The target is a Uma2 family endonuclease from Gloeobacterales. Its binding site joins the end of a helix and neighbouring loops, a largely nonpolar surface, to a strand and turn rich in charged side chains.

Target sequence: MIAERQSPLSAIEYLEWEKCQQVRHEYISGEIFAMTGGSKAHSAIAVNLTAEVRTHLRSGPCQVFNADTKVQISADGPFFYPDLSVTCDERDNQPGYTAQYPCLIVEVLSPSTEAFDRGEKFRHYRRLASLQEYVLVDSHQPGVECYRRSSENNQLWVLQTYDNQSIVRLDSVDLDMPIAALYEKVQFGS

Starting nanobody sequence: QVQLVESGGGLVQAGDSLRLSCAASGRTSSIRDMGWFRQALGKEREFVAVISGNGGSTYYTDSVKGRFTISRDNAKNTVYLQMNSLKPEDTAVYYCARAAPYAPDLSTKELWYLYWGQGTQVTVSS

Here is the predicted structure of the unmutated complex.
Amino acid sequence: MIAERQSPLSAIEYLEWEKCQQVRHEYISGEIFAMTGGSKAHSAIAVNLTAEVRTHLRSGPCQVFNADTKVQISADGPFFYPDLSVTCDERDNQPGYTAQYPCLIVEVLSPSTEAFDRGEKFRHYRRLASLQEYVLVDSHQPGVECYRRSSENNQLWVLQTYDNQSIVRLDSVDLDMPIAALYEKVQFGS
Amino acid sequence: QVQLVESGGGLVQAGDSLRLSCAASGRTSSIRDMGWFRQALGKEREFVAVISGNGGSTYYTDSVKGRFTISRDNAKNTVYLQMNSLKPEDTAVYYCARAAPYAPDLSTKELWYLYWGQGTQVTVSS
Repeated sequence: MIAERQSPLSAIEYLEWEKCQQVRHEYISGEIFAMTGGSKAHSAIAVNLTAEVRTHLRSGPCQVFNADTKVQISADGPFFYPDLSVTCDERDNQPGYTAQYPCLIVEVLSPSTEAFDRGEKFRHYRRLASLQEYVLVDSHQPGVECYRRSSENNQLWVLQTYDNQSIVRLDSVDLDMPIAALYEKVQFGS
Repeated sequence: QVQLVESGGGLVQAGDSLRLSCAASGRTSSIRDMGWFRQALGKEREFVAVISGNGGSTYYTDSVKGRFTISRDNAKNTVYLQMNSLKPEDTAVYYCARAAPYAPDLSTKELWYLYWGQGTQVTVSS
């Protein structure tokens, strides 16, 4: 992502400023980053992902959000808009625009955001004590990378990869799904 | 993906003991908290006891403390409820339940449990 060239904002100033904007912005350490639309492939994958996870969690206590809900890392930010977030924590049951205690975050990768999603963004997401899995979904071919927090040591994360023909495991929400389900009716070439 | 089957229920007299078993099968490699709930005729299902995945912690509803003991054998994927000094008020269908990965530790509320057995009847005559 490329930062907009503006004066630094506090987290409080960012939140008030964003209410007046026509597009969503992510926030990191005083800087804001406008969100752009994704390809049709990115959108279709995000829809398939949401359908699988939301249907699976239909009867339980968990809330599933798309890219329109902000995830707040700490009081001073950062604030991100992941493609999918799941929170099963009662503290997130209040009305509003932010989720603070997700157990699962999924990003559908695009060329412009891939390096950031793999690096700095994940570093911030790891600061969420509630987060058990961070999942990266390839938008150009079937592929999933799942970073799973160790139950033995919350500072350890295990990478599990999934290729074409794999069954993806989302342990944080007790879901197994064929990787093909994420890519159903997806047209690549964006 | 997990099936739970209770056994050990029956008809007994007040003061007797029973031991319930709950055998788990399917995807059981992840260790989860396990609970017992019960439902008496015409009443809401209520929490009885819960045991942590490693077996190190337990919690009981007040009405059964000192009389009931929950335990588990992870090698056999089985959870037990030893019920001593049974009273007519303990008459109910007893259900075994397995907590979701996102459940708080030692949860006493049904909404945190993903998998449930079909239940076993315990009847205590006076």

Numbering runs sequentially along each chain and follows no antibody scheme. On the target, Leu57, Pro61, Cys62 and Cys88 form the nonpolar patch, with His56 nearby, while Arg169, Asp171, Asp174 and Asp176 form the charged edge. The nanobody approaches with its CDR1 and CDR3 loops. All structures and binding changes described here come from computational prediction, with no laboratory measurement.

Substitutions are always in the binder. Each variant is made from, and compared with, the baseline, meaning the best design up to that point.

## Pro101Tyr + Leu111Asn

In CDR3, Pro101 rests against target Ser172, Val173 and Asp174, and Leu111 against target Pro61. The variant underperforms in silico and has no reliable docked position. Losing proline's rigidity or leucine's nonpolar contact could each be responsible.

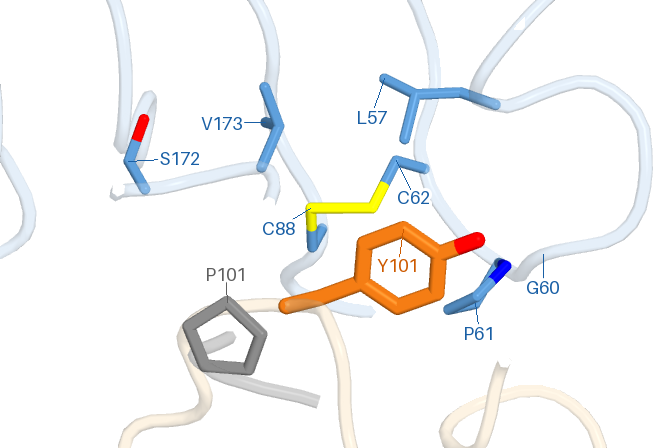
Pro101Tyr near Pro61, Ser172 and Val173, with the old side chain gray, the new one orange and target residues blue. Only one of the repeated predictions is pictured each time, with dashes for its possible hydrogen bonds; a bond that most other predictions lack is treated as absent in the text.

## Tyr115Phe

Tyr115 in CDR3 hydrogen-bonds to target Asp174. Without its hydroxyl, predicted binding is stronger, and this variant becomes the baseline. Phe115 lies against target His56 and Asp174, while binder Arg98 gains a salt bridge to Asp174 and binder Arg32 a hydrogen bond to the Asp171 backbone. Binder Tyr102 and Leu114 lose some packing. Removing the hydroxyl may let the ring settle and leave Asp174 free for a charged partner.

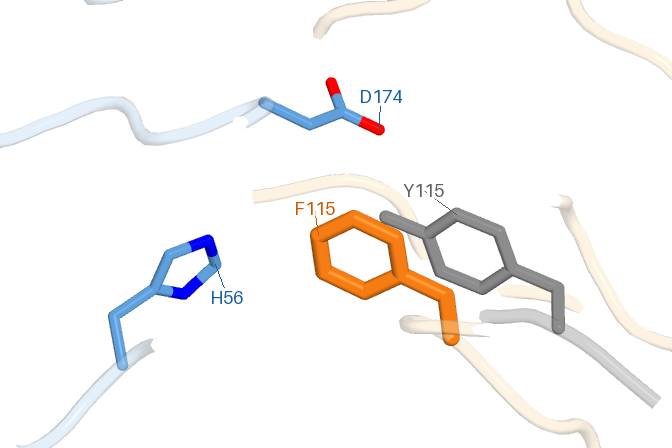
Tyr115Phe with target His56 and Asp174.

## Leu111Ile + Phe115Leu

Leu111 touches target Pro61, and Phe115 meets His56 and Asp174. Predicted binding is much weaker, with no dependable placement of the nanobody. Both replacements are hydrophobic, which suggests that shape matters at one or both positions.

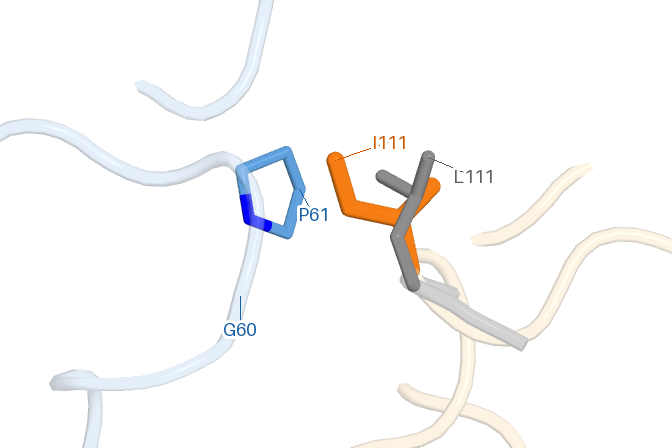
Leu111Ile with target Gly60 and Pro61.

## Leu111Trp

Here Leu111, the contact with target Pro61, changes alone. The variant underperforms the baseline in silico. Trp111 covers both Gly60 and Pro61, so the contacts do not explain the loss; the bulky ring may simply fit this loop less well.

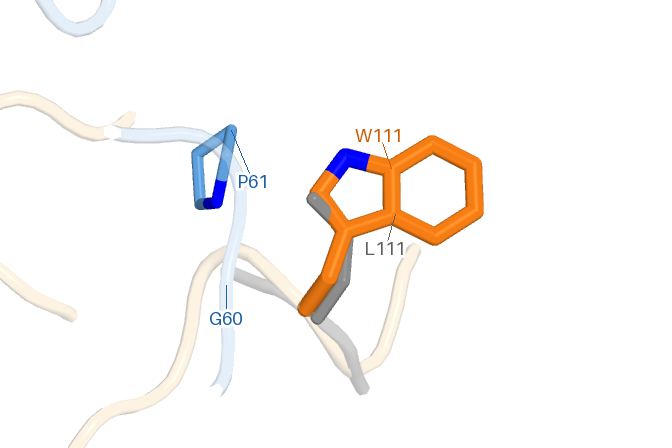
Leu111Trp beside target Gly60 and Pro61.

## Arg27Glu + Arg98Asn

Arg27 in CDR1 forms a salt bridge with target Asp176, and Arg98 in CDR3 forms one with Asp174. Both also lie near the like-charged target Arg169. The pair underperforms by a wide margin in silico and yields no trustworthy complex. Removing these bridges and adding a carboxylate near the aspartates probably costs more than any relief of repulsion from Arg169.

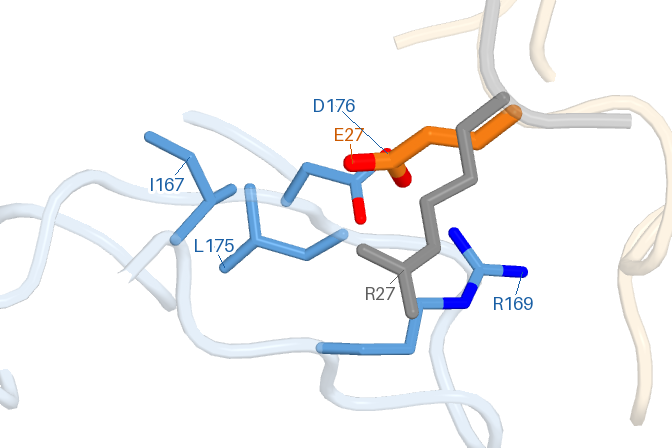
Arg27Glu overlaid on the baseline pose, near target Arg169 and Asp176.

## Arg27Leu + Leu111Ile

Arg27 lies against target Arg169 and pairs with Asp176, while Leu111 contacts Pro61. Predicted binding becomes far weaker, and the binding mode is uncertain. Ile111 has now appeared in two poor variants, making its branching near the backbone a suspect, but neither isolates it.

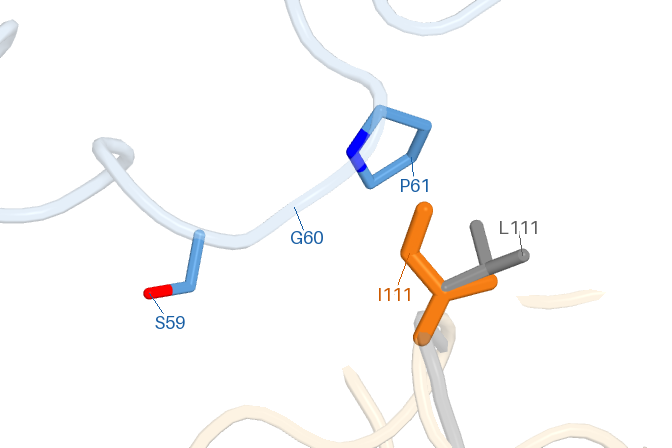
Leu111Ile overlaid on the baseline pose, near target Ser59, Gly60 and Pro61.

## Arg32Tyr + Tyr102Leu

Arg32 in CDR1 engages both the carboxylate and the backbone of target Asp171. Tyr102 in CDR3 sits against Leu57, Pro61, Cys62 and Cys88. This variant heavily underperforms in silico, with no convincing pose. It alters contacts on both the charged and nonpolar sides of the site, and either loss might suffice.

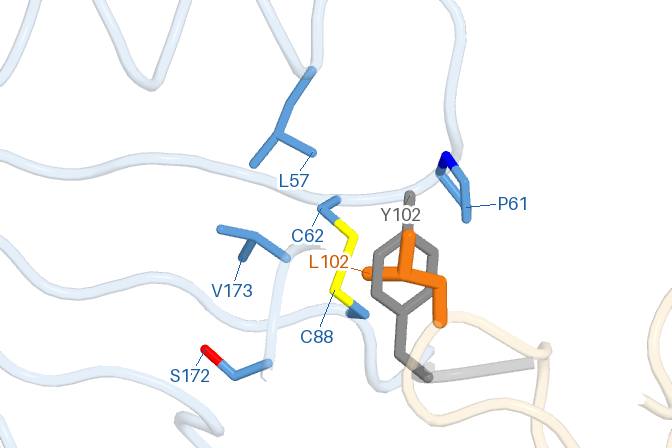
Tyr102Leu among target Leu57, Pro61, Cys62 and Cys88.

## Tyr102Met + Leu114Val

Tyr102 occupies the target's nonpolar patch, whereas Leu114 in CDR3 only grazes His56, Leu57, Val173 and Asp174. Predicted binding is much weaker, and no clear complex emerges. Flexible methionine may be a poor stand-in for a flat ring, although Val114 could also contribute.

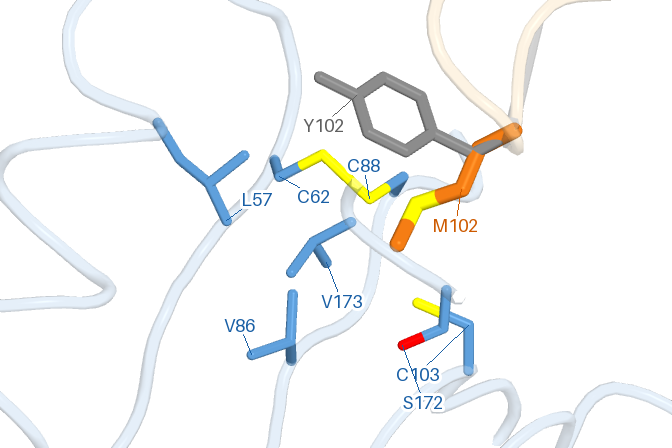
Tyr102Met overlaid on the baseline pose, near target Leu57, Cys62 and Cys88.

## Gly53Ser + Trp112Tyr

Gly53 in CDR2 makes no lasting target contact, and Trp112 in CDR3 leans on target Pro61. The variant outperforms the baseline in silico, and both substitutions are carried forward. Tyr112 keeps the Pro61 contact, and Ser53 stays off the interface. The contacts reveal no cause; a better-fitting ring and a steadier CDR2 are both possible.

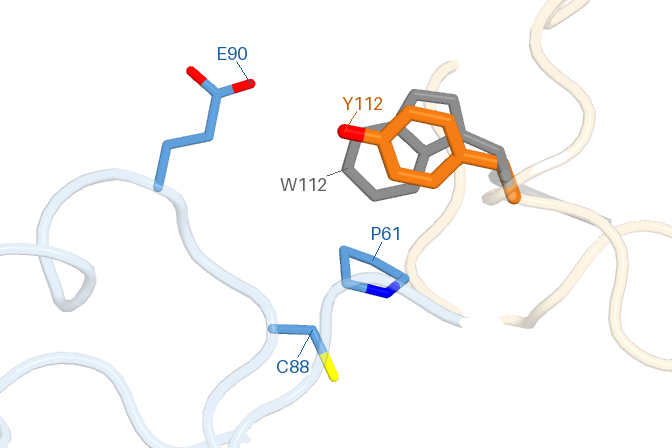
Trp112Tyr with target Pro61, Cys88 and Glu90.

## Ser29Asp

Ser29 in CDR1 only brushes target Arg169 and Asp171. Predicted binding is essentially unchanged, so the baseline stays. Asp29 finds no steady partner, binder Arg27 comes near Arg169, and binder Arg32 loses its backbone hydrogen bond to Asp171. Position 29 appears peripheral.

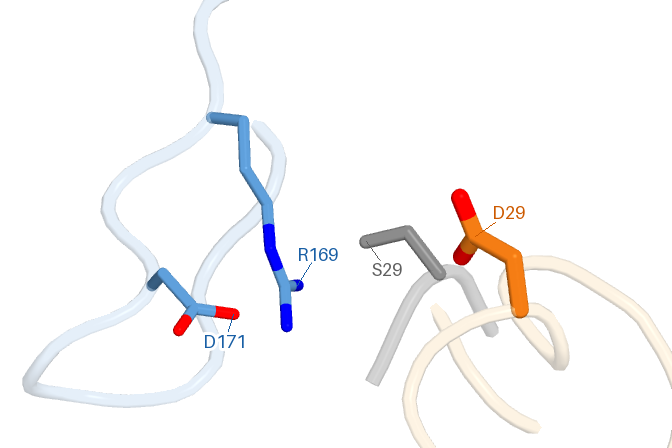
Ser29Asp near target Arg169 and Asp171.

## Arg27Tyr + Ser29Asn

In the current baseline, Arg27 contacts target Ile167 and forms its salt bridge with Asp176, while Ser29 remains at the margin. Predicted binding is stronger, making this the new baseline. Tyr27 lies against Arg169 and Asp176, and Asn29 has no persistent contact. A neutral ring can rest on an arginine without repulsion, which may outweigh the lost bridge, though the two substitutions are not separated.

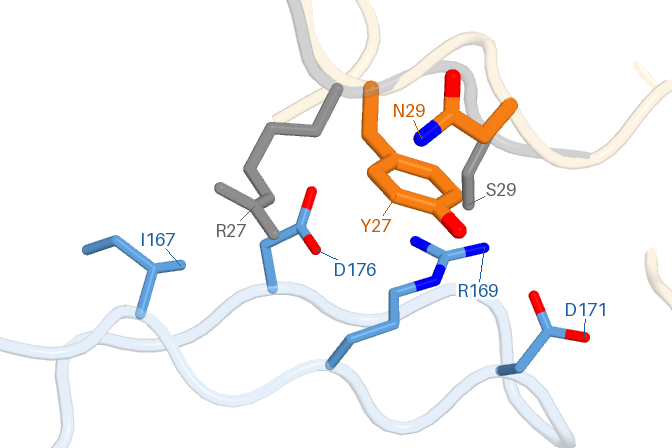
Arg27Tyr + Ser29Asn with target Ile167, Arg169, Asp171 and Asp176.

## Tyr27Arg + Phe115Tyr

These substitutions restore two starting residues, replacing Tyr27 on target Arg169 and Asp176 and Phe115 on His56 and Asp174. The variant underperforms sharply in silico. Arg27 regains its Asp176 bridge but sits close to Arg169, and Tyr115 hydrogen-bonds to Asp174 while leaving His56. Hydrogen bonds from binder Gln1 to the Asp176 backbone, and from binder Ser30 and Arg32 to Asp171, disappear. The restored polar contacts seem to come at their neighbours' expense.

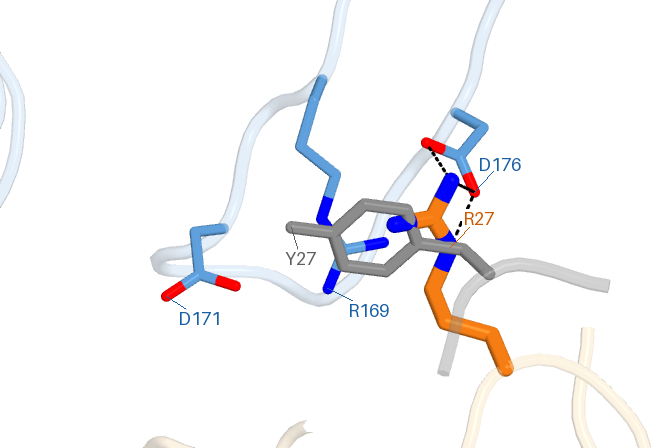
Tyr27Arg with target Arg169, Asp171 and Asp176.

## Phe115Arg

Phe115, which spans target His56 and Asp174, is exchanged for a positive residue. Predicted binding is far weaker. Arg115 forms a salt bridge and a backbone hydrogen bond with Asp174, and binder Arg32 also pairs with that aspartate. However, the His56 contact goes, as do the same Gln1, Ser30 and Arg32 hydrogen bonds. Crowding positive charge around Asp174 plausibly disturbs the wider network.

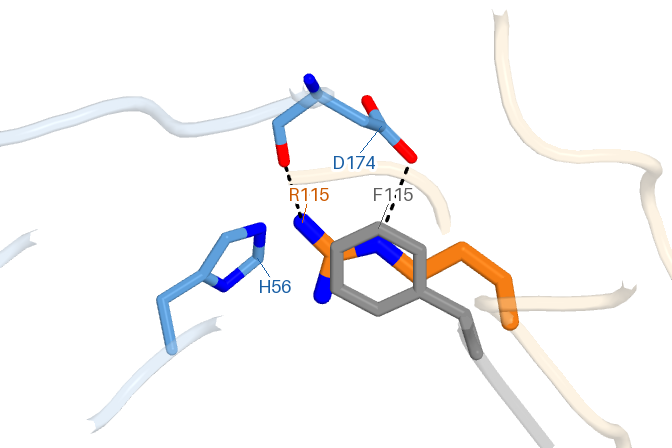
Phe115Arg beside target His56 and Asp174.

## Tyr27Arg + Tyr102Trp

Tyr27 rests on target Arg169 and Asp176, and Tyr102 on the patch around Leu57 and Cys62. In silico the variant greatly underperforms, without a credible docking arrangement. Renewed charge repulsion at 27 or excess bulk at 102 could be the cause.

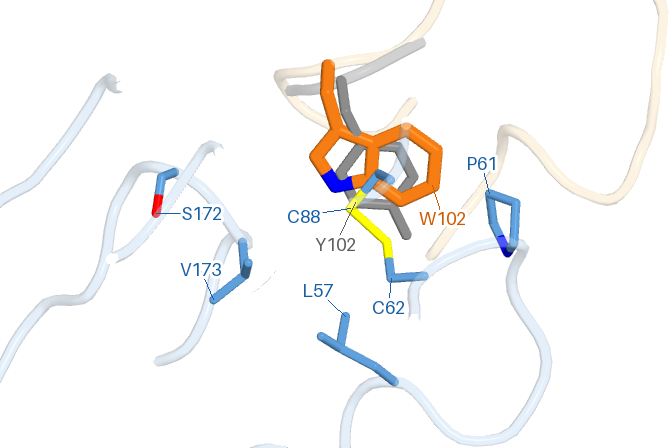
Tyr102Trp overlaid on the baseline pose, near target Leu57, Pro61, Cys62 and Cys88.

## Thr28Lys + Leu114Ser

Thr28 in CDR1 has no stable target contact, and Leu114 lightly touches His56, Leu57, Val173 and Asp174. Predicted binding is much weaker. Lys28 finds no partner, while Ser114 hydrogen-bonds to Asp174 and binder Arg32 gains a salt bridge there. Binder Tyr27 leaves Arg169, and the Gln1 and Ser30 hydrogen bonds are lost. New polar contacts at Asp174 again accompany losses elsewhere, though either substitution may be the trigger.

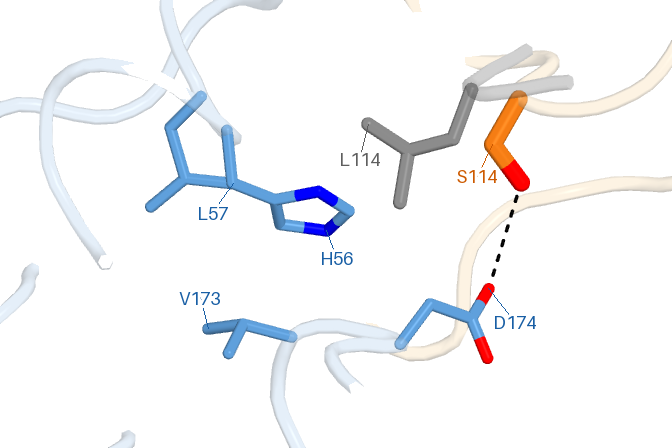
Leu114Ser with target His56, Leu57, Val173 and Asp174.

## Tyr102Trp

Tyr102, set against target Leu57, Pro61, Cys62 and Cys88, is now enlarged on its own. The variant underperforms severely in silico and cannot be placed with confidence. This substitution is therefore enough for a large loss, perhaps because the double ring does not fit the patch.

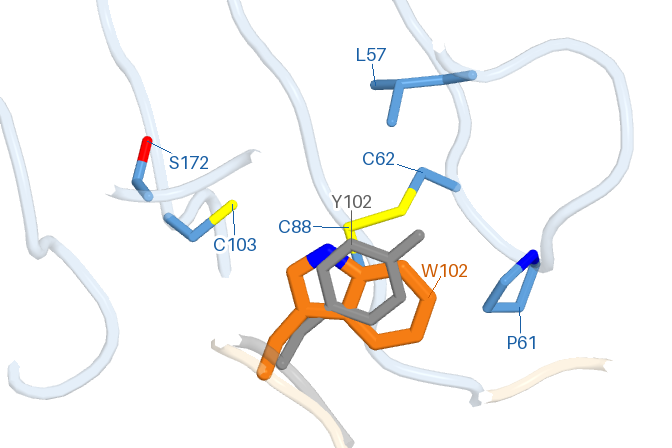
Tyr102Trp overlaid on the baseline pose, beside target Leu57, Pro61, Cys62 and Cys88.

## Tyr102Asn

The same Tyr102 on the target's nonpolar patch is replaced by a small polar residue. Predicted binding is far weaker, again without a reliable pose. Asparagine probably leaves the patch uncovered. Together with the tryptophan result, this suggests a need for a ring of about tyrosine's size.

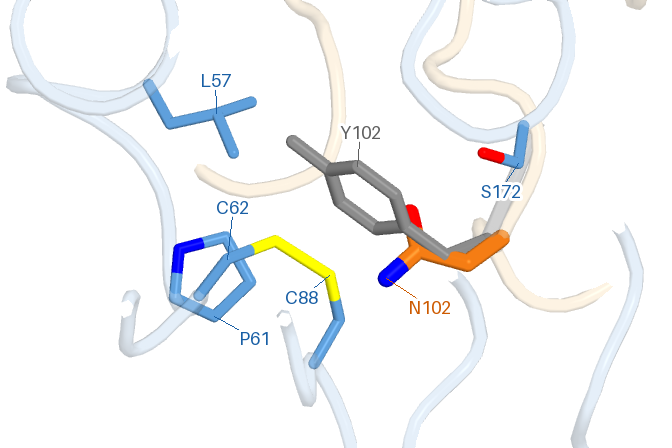
Tyr102Asn overlaid on the baseline pose, near target Leu57, Pro61, Cys62 and Cys88.

## Leu111Ala + Phe115Met

Leu111 covers target Gly60 and Pro61, and Phe115 contacts His56 and Asp174. The variant substantially underperforms in silico, and its position on the target is unresolved. Alanine offers less surface and methionine lacks a flat face, so packing may suffer at either site.

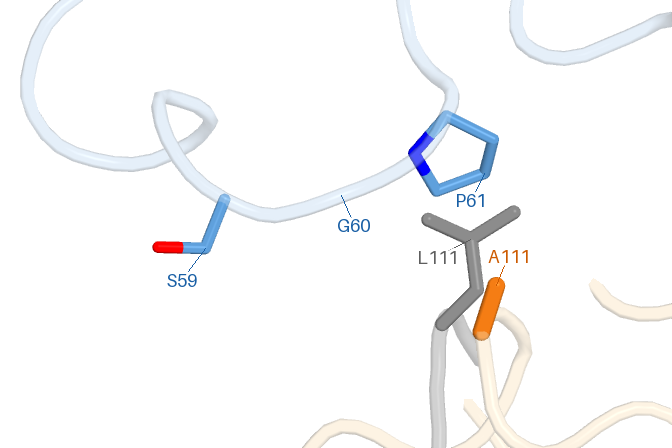
Leu111Ala with target Ser59, Gly60 and Pro61.

## What the predictions favor

The best design overall carries Arg27Tyr + Ser29Asn + Gly53Ser + Trp112Tyr + Tyr115Phe. Its predicted binding is far stronger than that of the starting nanobody, and its interface is modelled with confidence.

Final nanobody sequence: QVQLVESGGGLVQAGDSLRLSCAASGYTNSIRDMGWFRQALGKEREFVAVISSNGGSTYYTDSVKGRFTISRDNAKNTVYLQMNSLKPEDTAVYYCARAAPYAPDLSTKELYYLFWGQGTQVTVSS

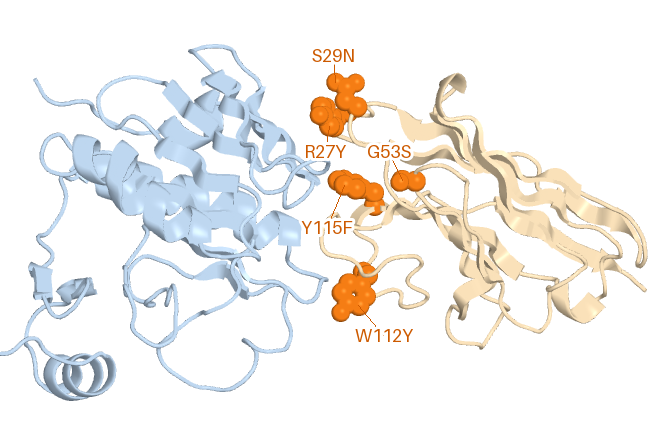
The final complex, with the target pale blue, the binder pale orange and side chains that differ from the start as orange spheres.

On the nonpolar side, the predictions favor tyrosine at binder position 102 against target Leu57, Pro61, Cys62 and Cys88, with leucine at 111 and an aromatic ring at 112 on Pro61. Phenylalanine is preferred at 115, against target His56 and Asp174. Binder Pro101 and Leu114 are best retained, although neither is changed alone.

Along the charged edge, the favored design places neutral Tyr27 against target Arg169 and Asp176. Binder Arg32 and Ser30 engage Asp171, Arg98 pairs with Asp174, and framework Gln1 hydrogen-bonds to the backbone of Asp174 and Asp176. The evidence for Tyr27 and the two arginines comes from paired substitutions.

The predictions argue against resizing Tyr102, enlarging Leu111, or placing polar groups aimed at Asp174 at position 115 and possibly 114. On this target, an added hydrogen bond or salt bridge appears worthwhile only if the surrounding contacts survive.